User: The target is a DUF7683 domain-containing protein from Emticicia.

Target sequence: MEEVQRIIAYYNKESEDLVGEYPINLSLDILNTIFVPSPEDDIHLYFVYEIKENQATVLKKYTNIEFDFSNYSYFLECYNVSS

Starting nanobody, numbered sequentially: QVQLQESGGGLVQAGGSLRLSCAASERNFELYAMGWFRQGPGKEREFAAAIIVISRRKYYADSVKGRFTISRDNDKNTVYLQMNSLKPDDTAVYYCAALLYKGGQDPTPLEEYDYWGQGTQVTVSS

Predicted structure:
Amino acid sequence: MEEVQRIIAYYNKESEDLVGEYPINLSLDILNTIFVPSPEDDIHLYFVYEIKENQATVLKKYTNIEFDFSNYSYFLECYNVSS
Amino acid sequence: QVQLQESGGGLVQAGGSLRLSCAASERNFELYAMGWFRQGPGKEREFAAAIIVISRRKYYADSVKGRFTISRDNDKNTVYLQMNSLKPDDTAVYYCAALLYKGGQDPTPLEEYDYWGQGTQVTVSS
């Protein structure tokens, strides 16, 4: 049973402070077309994944996020709602 | 396996500062949460600070918030704990710990951490 909330979190590159979060509701099937599991057995994408320009190009089709990689770093993060 | 080596402990007067370091022997360092825990005289080991290495998301115990800052240097596989405005109550053995971090985990309970350093003593005199 997967009771998780996935978000896209972004951080200021210079200060490293968390700036904001976007809840996302994308299926695992879609996310697996965007991210390659690392480690290899992370097929449910529970680890933290950096979003770079190639991931952002696809994510823009499913979200209204305006990515600004000059100022921010972006990560796919997963949180257990029952922990 | 992950091996952790703390350094930077010592004796300091109240109000002073110290910077602790924890070097990790791990090629996949970015997959980890790194934590600092401390055990004062006659007390149980307690959470002080943690960082999710890849994103830099940070967690602090209320007792240290605003005085301690956790950071990391991925090129050196090292995390740091900058401790400012030290108080006698901060006297403790400080332990570095590592957790292979999956989302949904809370990186603050000590029971989540699989790898531990040997600890470094911090003593704050009045």
């Amino acid at each position: 049973m997967e009771e998780v909330q996935r978000i896209i979190a972004y951080y200021n590159k210079e200060s490293e402070d968390l700036v904001g979060e976007y809840p996302i509701n994308l299926s695992l099937d879609i996310l697996n077309t965007i991210f390659v599991p690392s480690p290899e057995d992370d097929i449910h994408l529970y680890f933290v994944y950096e979003i770079k320009e190639n991931q952002a190009t696809v994510l823009k089709k499913y979200t209204n996020i305006e990515f600004d990689f000059s100022n921010y770093s972006y990560f796919l993060e997963c949180y257990n709602v029952s922990s | 396996q992950v091996q952790l080596q703390e350094s930077g402990g010592g004796l300091v007067q109240a109000g002073g500062s110290l910077r602790l370091s924890c070097a990790a022997s791990e090629r996949n360092f970015e997959l980890y949460a790194m934590g600092w825990f401390r055990q004062g005289p006659g007390k149980e080991r307690e959470f002080a600070a943690a960082i999710i290495v890849i994103s830099r998301r940070k967690y602090y115990a209320d007792s240290v918030k605003g005085r301690f800052t956790i950071s990391r240097d991925n090129d050196k596989n090292t995390v740091y704990l900058q401790m400012n405005s030290l108080k006698p109550d901060d006297t403790a053995v400080y332990y570095c710990a590592a957790l292979l971090y999956k989302g949904g985990q809370d990186p603050t309970p000590l029971e989540e951490y699989d790898y531990w350093g040997q600890g470094t003593q911090v003593t704050v005199s009045s």

Advisor: Every structure and binding outcome here comes from computation, not experiment.

User: The first trial is Y59R, in the binder's CDR2. How does it fare?

Advisor: Predicted affinity is lower than for the starting design, which stays the parent. Y59 only grazes the target's Y79, yet with arginine the binder has no reliable pose. So light a contact does not explain the loss.

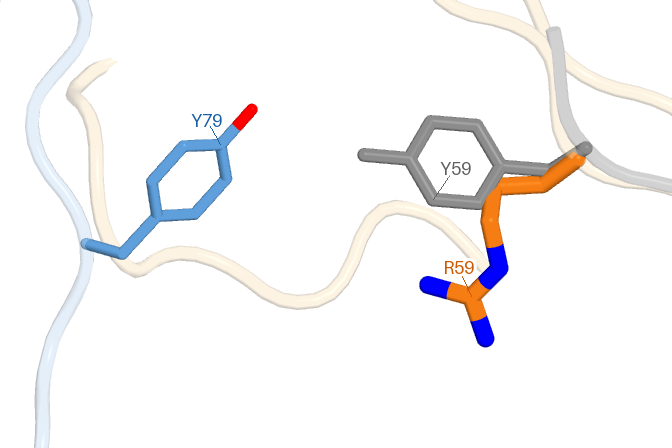
Y59R near target Y79, with the old side chain gray, the new one orange and target residues blue. Only one of the repeated predictions is pictured each time, with dashes for its possible hydrogen bonds; some don't hold up in repeat predictions, and the text doesn't count them.

User: What about R57T, in the same loop?

Advisor: It comes out far behind in the prediction. R57 forms salt bridges with the target's E21 and E77, hydrogen-bonds to Y11 and Y79, and rests against Y11 and L18. Threonine has neither the reach nor the charge for that network, which probably explains why no dependable complex emerges.

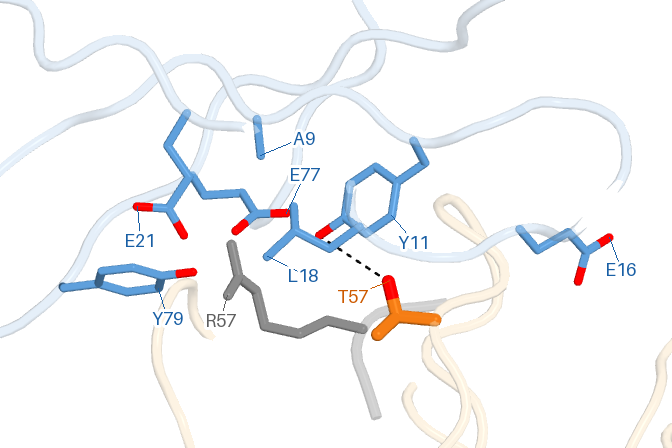
R57T with target Y11, L18, E21, E77 and Y79.

User: And Y101D, in CDR3?

Advisor: This mutation is computed to be unfavorable. The ring of Y101 lies against the target's V48, while the aspartate variant cannot be placed with confidence. A short, charged side chain is likely a poor partner for that hydrophobic spot.

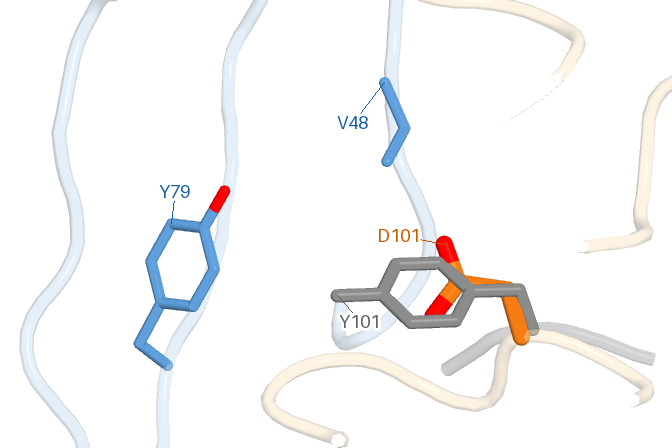
Y101D with target V48 and Y79.

User: What does G103P do?

Advisor: Predicted affinity is much lower. G103 makes a backbone-to-backbone hydrogen bond with the target's Y46, and with proline the pose becomes uncertain. Proline has no amide hydrogen and restricts the backbone, either of which could disturb this part of CDR3.

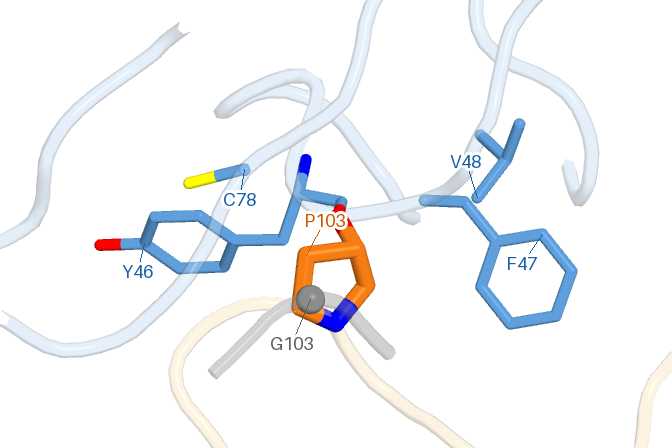
G103P with target Y46, F47, V48 and C78.

User: How does Y101F compare?

Advisor: It comes out about level in the prediction, so the parent stays. Phenylalanine covers the target's V48 as tyrosine does. Taken with the aspartate result, this suggests that the ring matters and the hydroxyl is dispensable.

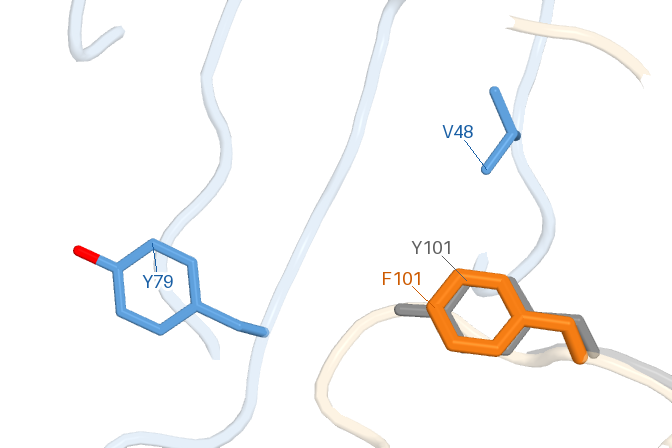
Y101F with target V48 and Y79.

User: What happens with Y59K?

Advisor: The variant falls behind in the prediction. As with arginine, no trustworthy pose is found. The faint touch of Y59 on the target's Y79 again offers little explanation, though both replacements trade a ring for a flexible, positive side chain.

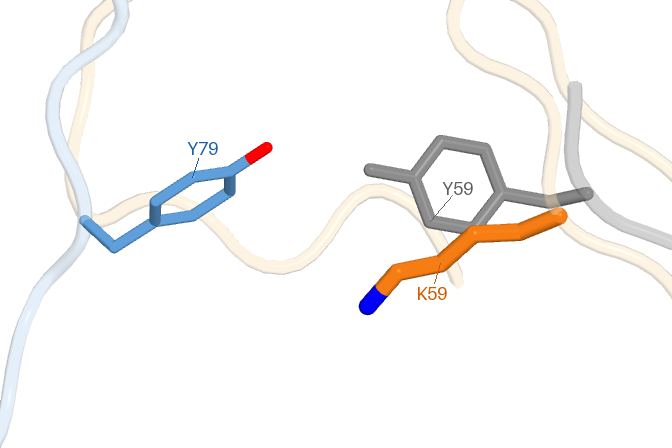
Y59K beside target Y79.

User: And R57S?

Advisor: It is computed to be strongly unfavorable, and the binder's placement is unresolved. Serine can hydrogen-bond, but it is neutral and presumably too short to span the target's two glutamates and two tyrosines as arginine does.

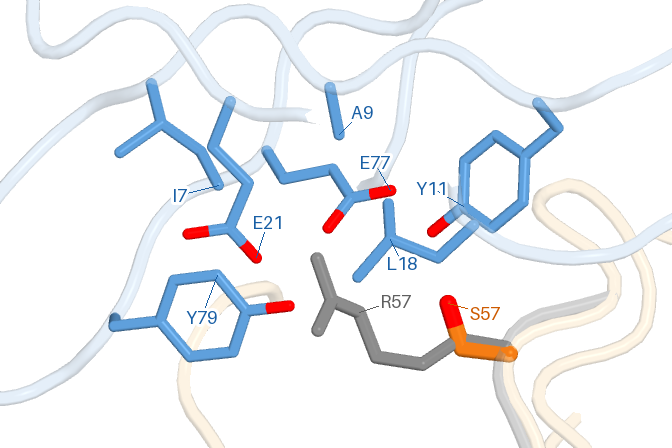
R57S laid onto the parent's pose, with target Y11, E21, E77 and Y79.

User: What about R57F?

Advisor: Predicted affinity is lower, though the drop is smaller than with serine or threonine. Phenylalanine offers bulk, but its side chain cannot make arginine's hydrogen bonds or salt bridges. With no credible pose, the reason for the milder loss is unclear.

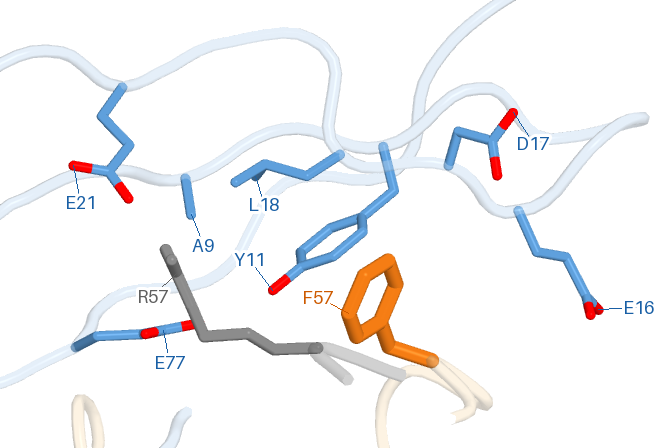
R57F with target Y11, L18, E21 and E77.

User: How does G104L fare in CDR3?

Advisor: It comes out ahead in the prediction and becomes the parent. G104 offers only a backbone hydrogen bond to the target's C78. Leucine nestles against E2, V4, Y46, C78, Y79 and N80, with a backbone hydrogen bond to N80.

In this model, binder L31 loses target P39, L100 loses F47, and G103 gives up its bond to Y46. Filling a partly hydrophobic patch that glycine leaves bare seems to outweigh those losses.

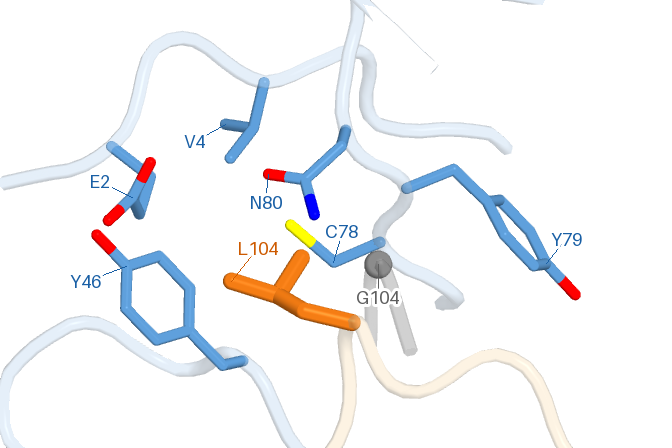
G104L with target E2, V4, Y46, C78, Y79 and N80.

User: What does R56S do on that background?

Advisor: Predicted affinity is higher, and the mutation joins G104L in the parent. R56 touches the target's Y11 and forms a salt bridge with E16, whereas serine simply sits against E16. Nearby, binder S55 gains a hydrogen bond to target Y11, and R57 gains contact with L18 while losing its packing against Y79. A smaller residue may let CDR2 settle more comfortably, even at the price of a charge pair.

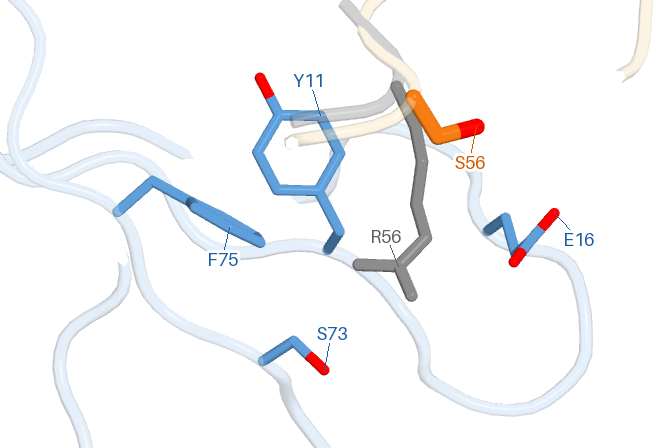
R56S with target Y11, E16 and F75.

User: And L100Y, in CDR3?

Advisor: This one is computed to be favorable, so the parent now carries G104L+R56S+L100Y. In this comparison both leucine and tyrosine lie against the target's F47, and ring-to-ring packing may suit it. Binder K58 also gains a salt bridge with target D17, over at CDR2, so the benefit need not be purely local.

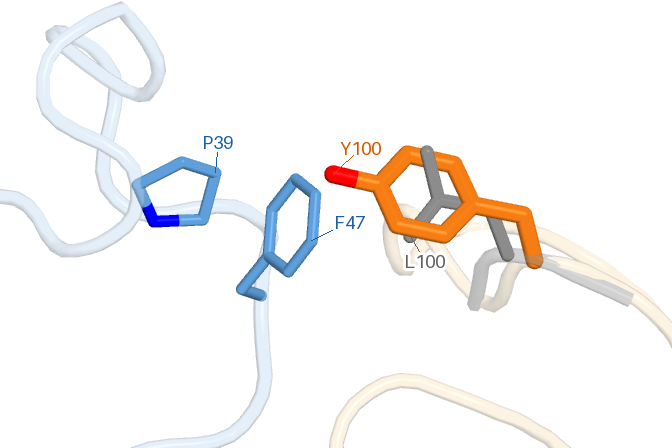
L100Y with target P39 and F47.

User: What happens with S56R?

Advisor: The reversion lands far behind in the prediction. In the current parent, S56 hydrogen-bonds to the backbone of the target's E16. Arginine replaces that bond with packing and a salt bridge to the same residue. Both directions of this swap favor serine, so an added charge pair is no guarantee of a gain.

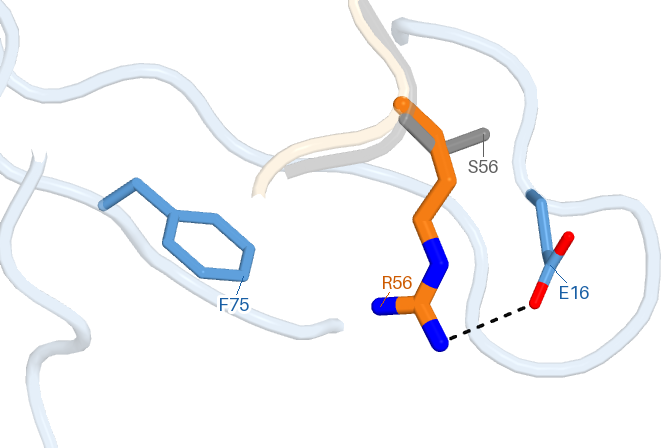
S56R with target E16 and F75.

User: How about its neighbor, with S55Y?

Advisor: Predicted affinity is far lower. S55 is tucked against the target's Y11 and F75, and the tyrosine variant finds no convincing pose. There may be too little room for another ring beside those two.

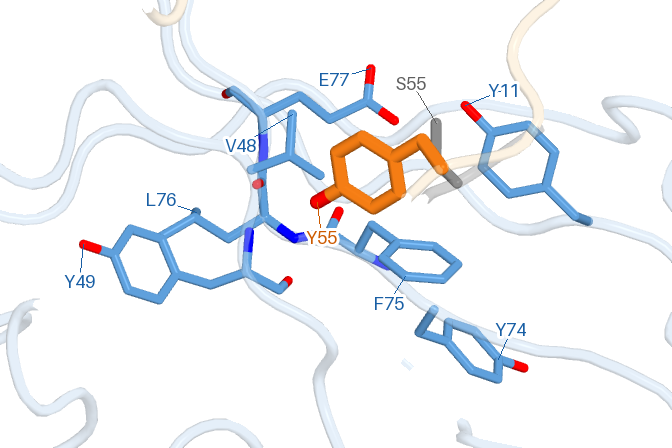
S55Y laid onto the parent's pose, with target Y11, V48, F75 and E77.

User: And S56Y?

Advisor: It is computed to be unfavorable. Tyrosine touches the target's Y11, E16 and F75 but lacks serine's bond to the E16 backbone. Binder S55 and R57 lose their packing on Y11, and I54 and Y101 meet target F47 in place of Y100. The ring appears to win its contacts at its neighbors' expense.

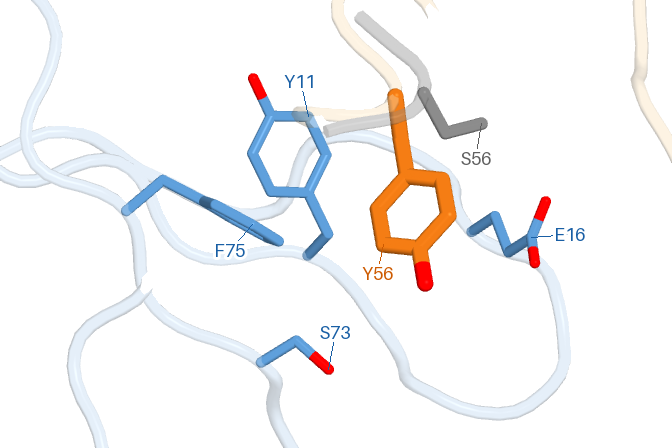
S56Y with target Y11, E16 and F75.

User: What does S55F do?

Advisor: It trails far behind in the prediction, with no well-defined complex. Phenylalanine fares like tyrosine where serine meets the target's Y11 and F75, which points to the ring's bulk rather than the hydroxyl.

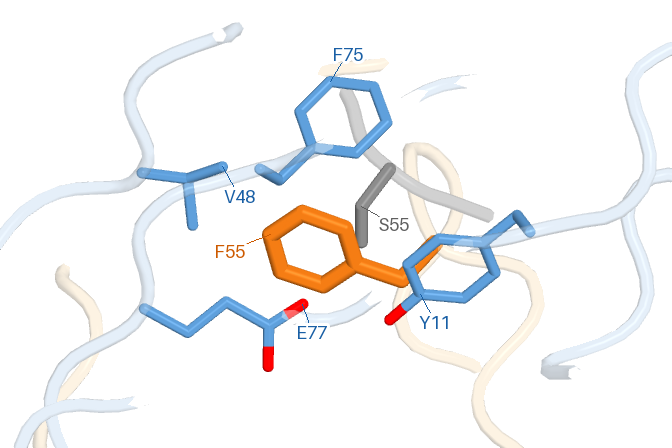
S55F with target Y11, V48, F75 and E77.

User: How does R57Y compare?

Advisor: Predicted affinity is much lower, and the pose is in doubt. Tyrosine can hydrogen-bond, but it cannot replace the salt bridges to the target's E21 and E77. Small, aromatic and hydroxyl-bearing replacements all lose to arginine, suggesting that this site wants a long, positive side chain.

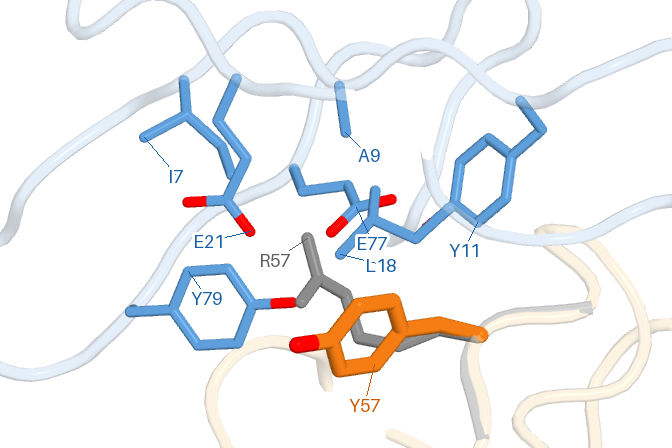
R57Y laid onto the parent's pose, with target Y11, E21, E77 and Y79.

User: What about S56V?

Advisor: It is computed to be highly unfavorable. Valine leans on the target's Y11 and E16 but has no hydroxyl for the E16 backbone, and the salt bridge from binder K58 to target D17 disappears. Modest size is apparently not enough, and serine's hydrogen bond probably matters too.

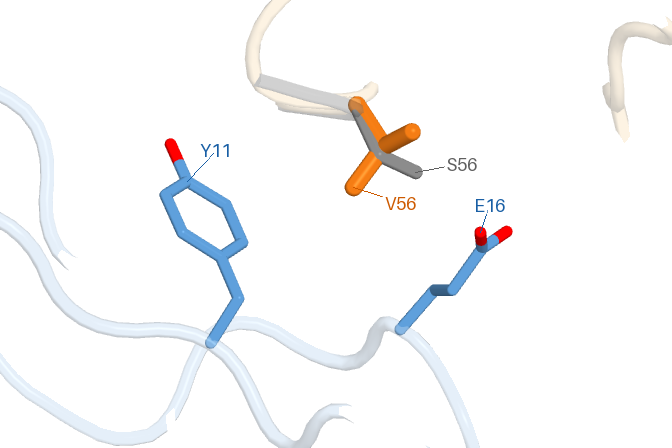
S56V with target Y11 and E16.

User: And S55D?

Advisor: This variant comes out well behind in the prediction, by a large margin, and cannot be positioned reliably. Aspartate would put a negative charge against the target's Y11 and F75, near the acidic E77. Along with the aromatic variants, it suggests that the spot suits something both small and neutral.

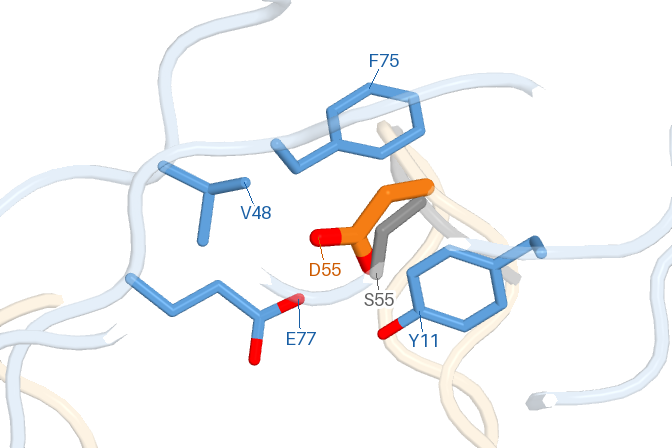
S55D laid onto the parent's pose, with target Y11, V48, F75 and E77.

User: How does Y100H fare?

Advisor: Predicted affinity is essentially unchanged, and the parent keeps tyrosine. Y100 rests on the target's F47, whereas histidine makes no lasting target contact. Binder I54 and Y101 pick up F47, while Y101 leaves V48 and K102 leaves F47. That reshuffling may compensate, so direct contact from position 100 seems optional.

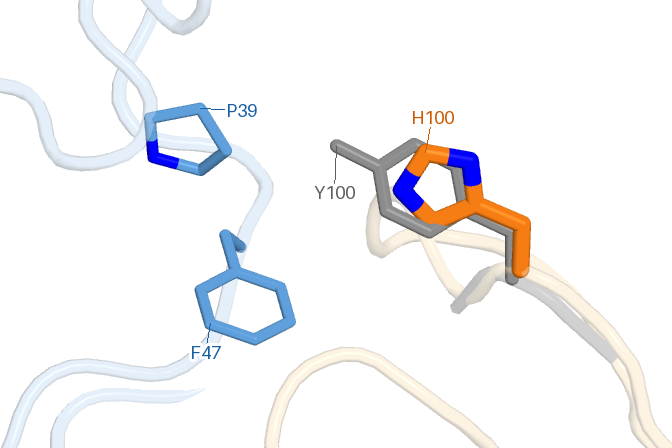
Y100H with target P39 and F47.

User: Which design is best overall?

Advisor: R56S+L100Y+G104L, which has a confidently modelled interface and much higher predicted affinity than the start.

Its sequence: QVQLQESGGGLVQAGGSLRLSCAASERNFELYAMGWFRQGPGKEREFAAAIIVISSRKYYADSVKGRFTISRDNDKNTVYLQMNSLKPDDTAVYYCAALYYKGLQDPTPLEEYDYWGQGTQVTVSS

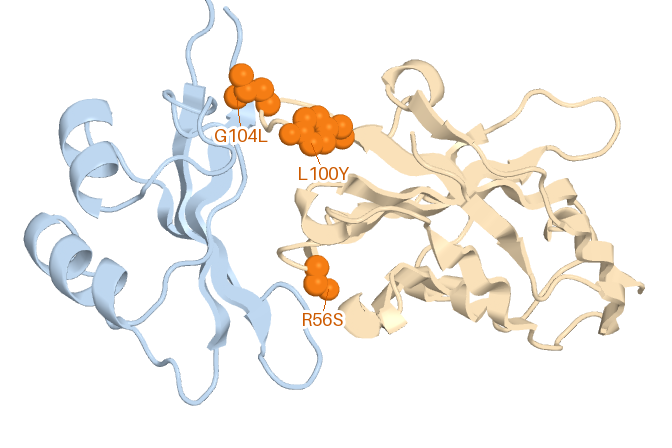
The final complex, with the target pale blue, the binder pale orange and the mutated side chains as orange spheres.

User: What does this target want from a binder?

Advisor: In CDR2, the predictions favor arginine at 57, pairing with the target's E21 and E77 and hydrogen-bonding to Y11 and Y79. They favor small, neutral serines at 55, against target Y11 and F75, and at 56, bonded to the E16 backbone. Binder K58 and framework R72 add salt bridges to target D17 and E16, though neither is tested by mutation.

In CDR3, they favor leucine at 104 to cover the target's V4, Y46 and C78 through N80, with a backbone bond to C78 in the final model. Position 101 suits an aromatic ring against target V48. Tyrosine at 100 joins binder L31 and K102 around target F47, although histidine does about as well.

The predictions argue against replacing binder R57, and against rings or aspartate at 55, arginine, tyrosine or valine at 56, positive charge at 59, aspartate at 101 and proline at 103.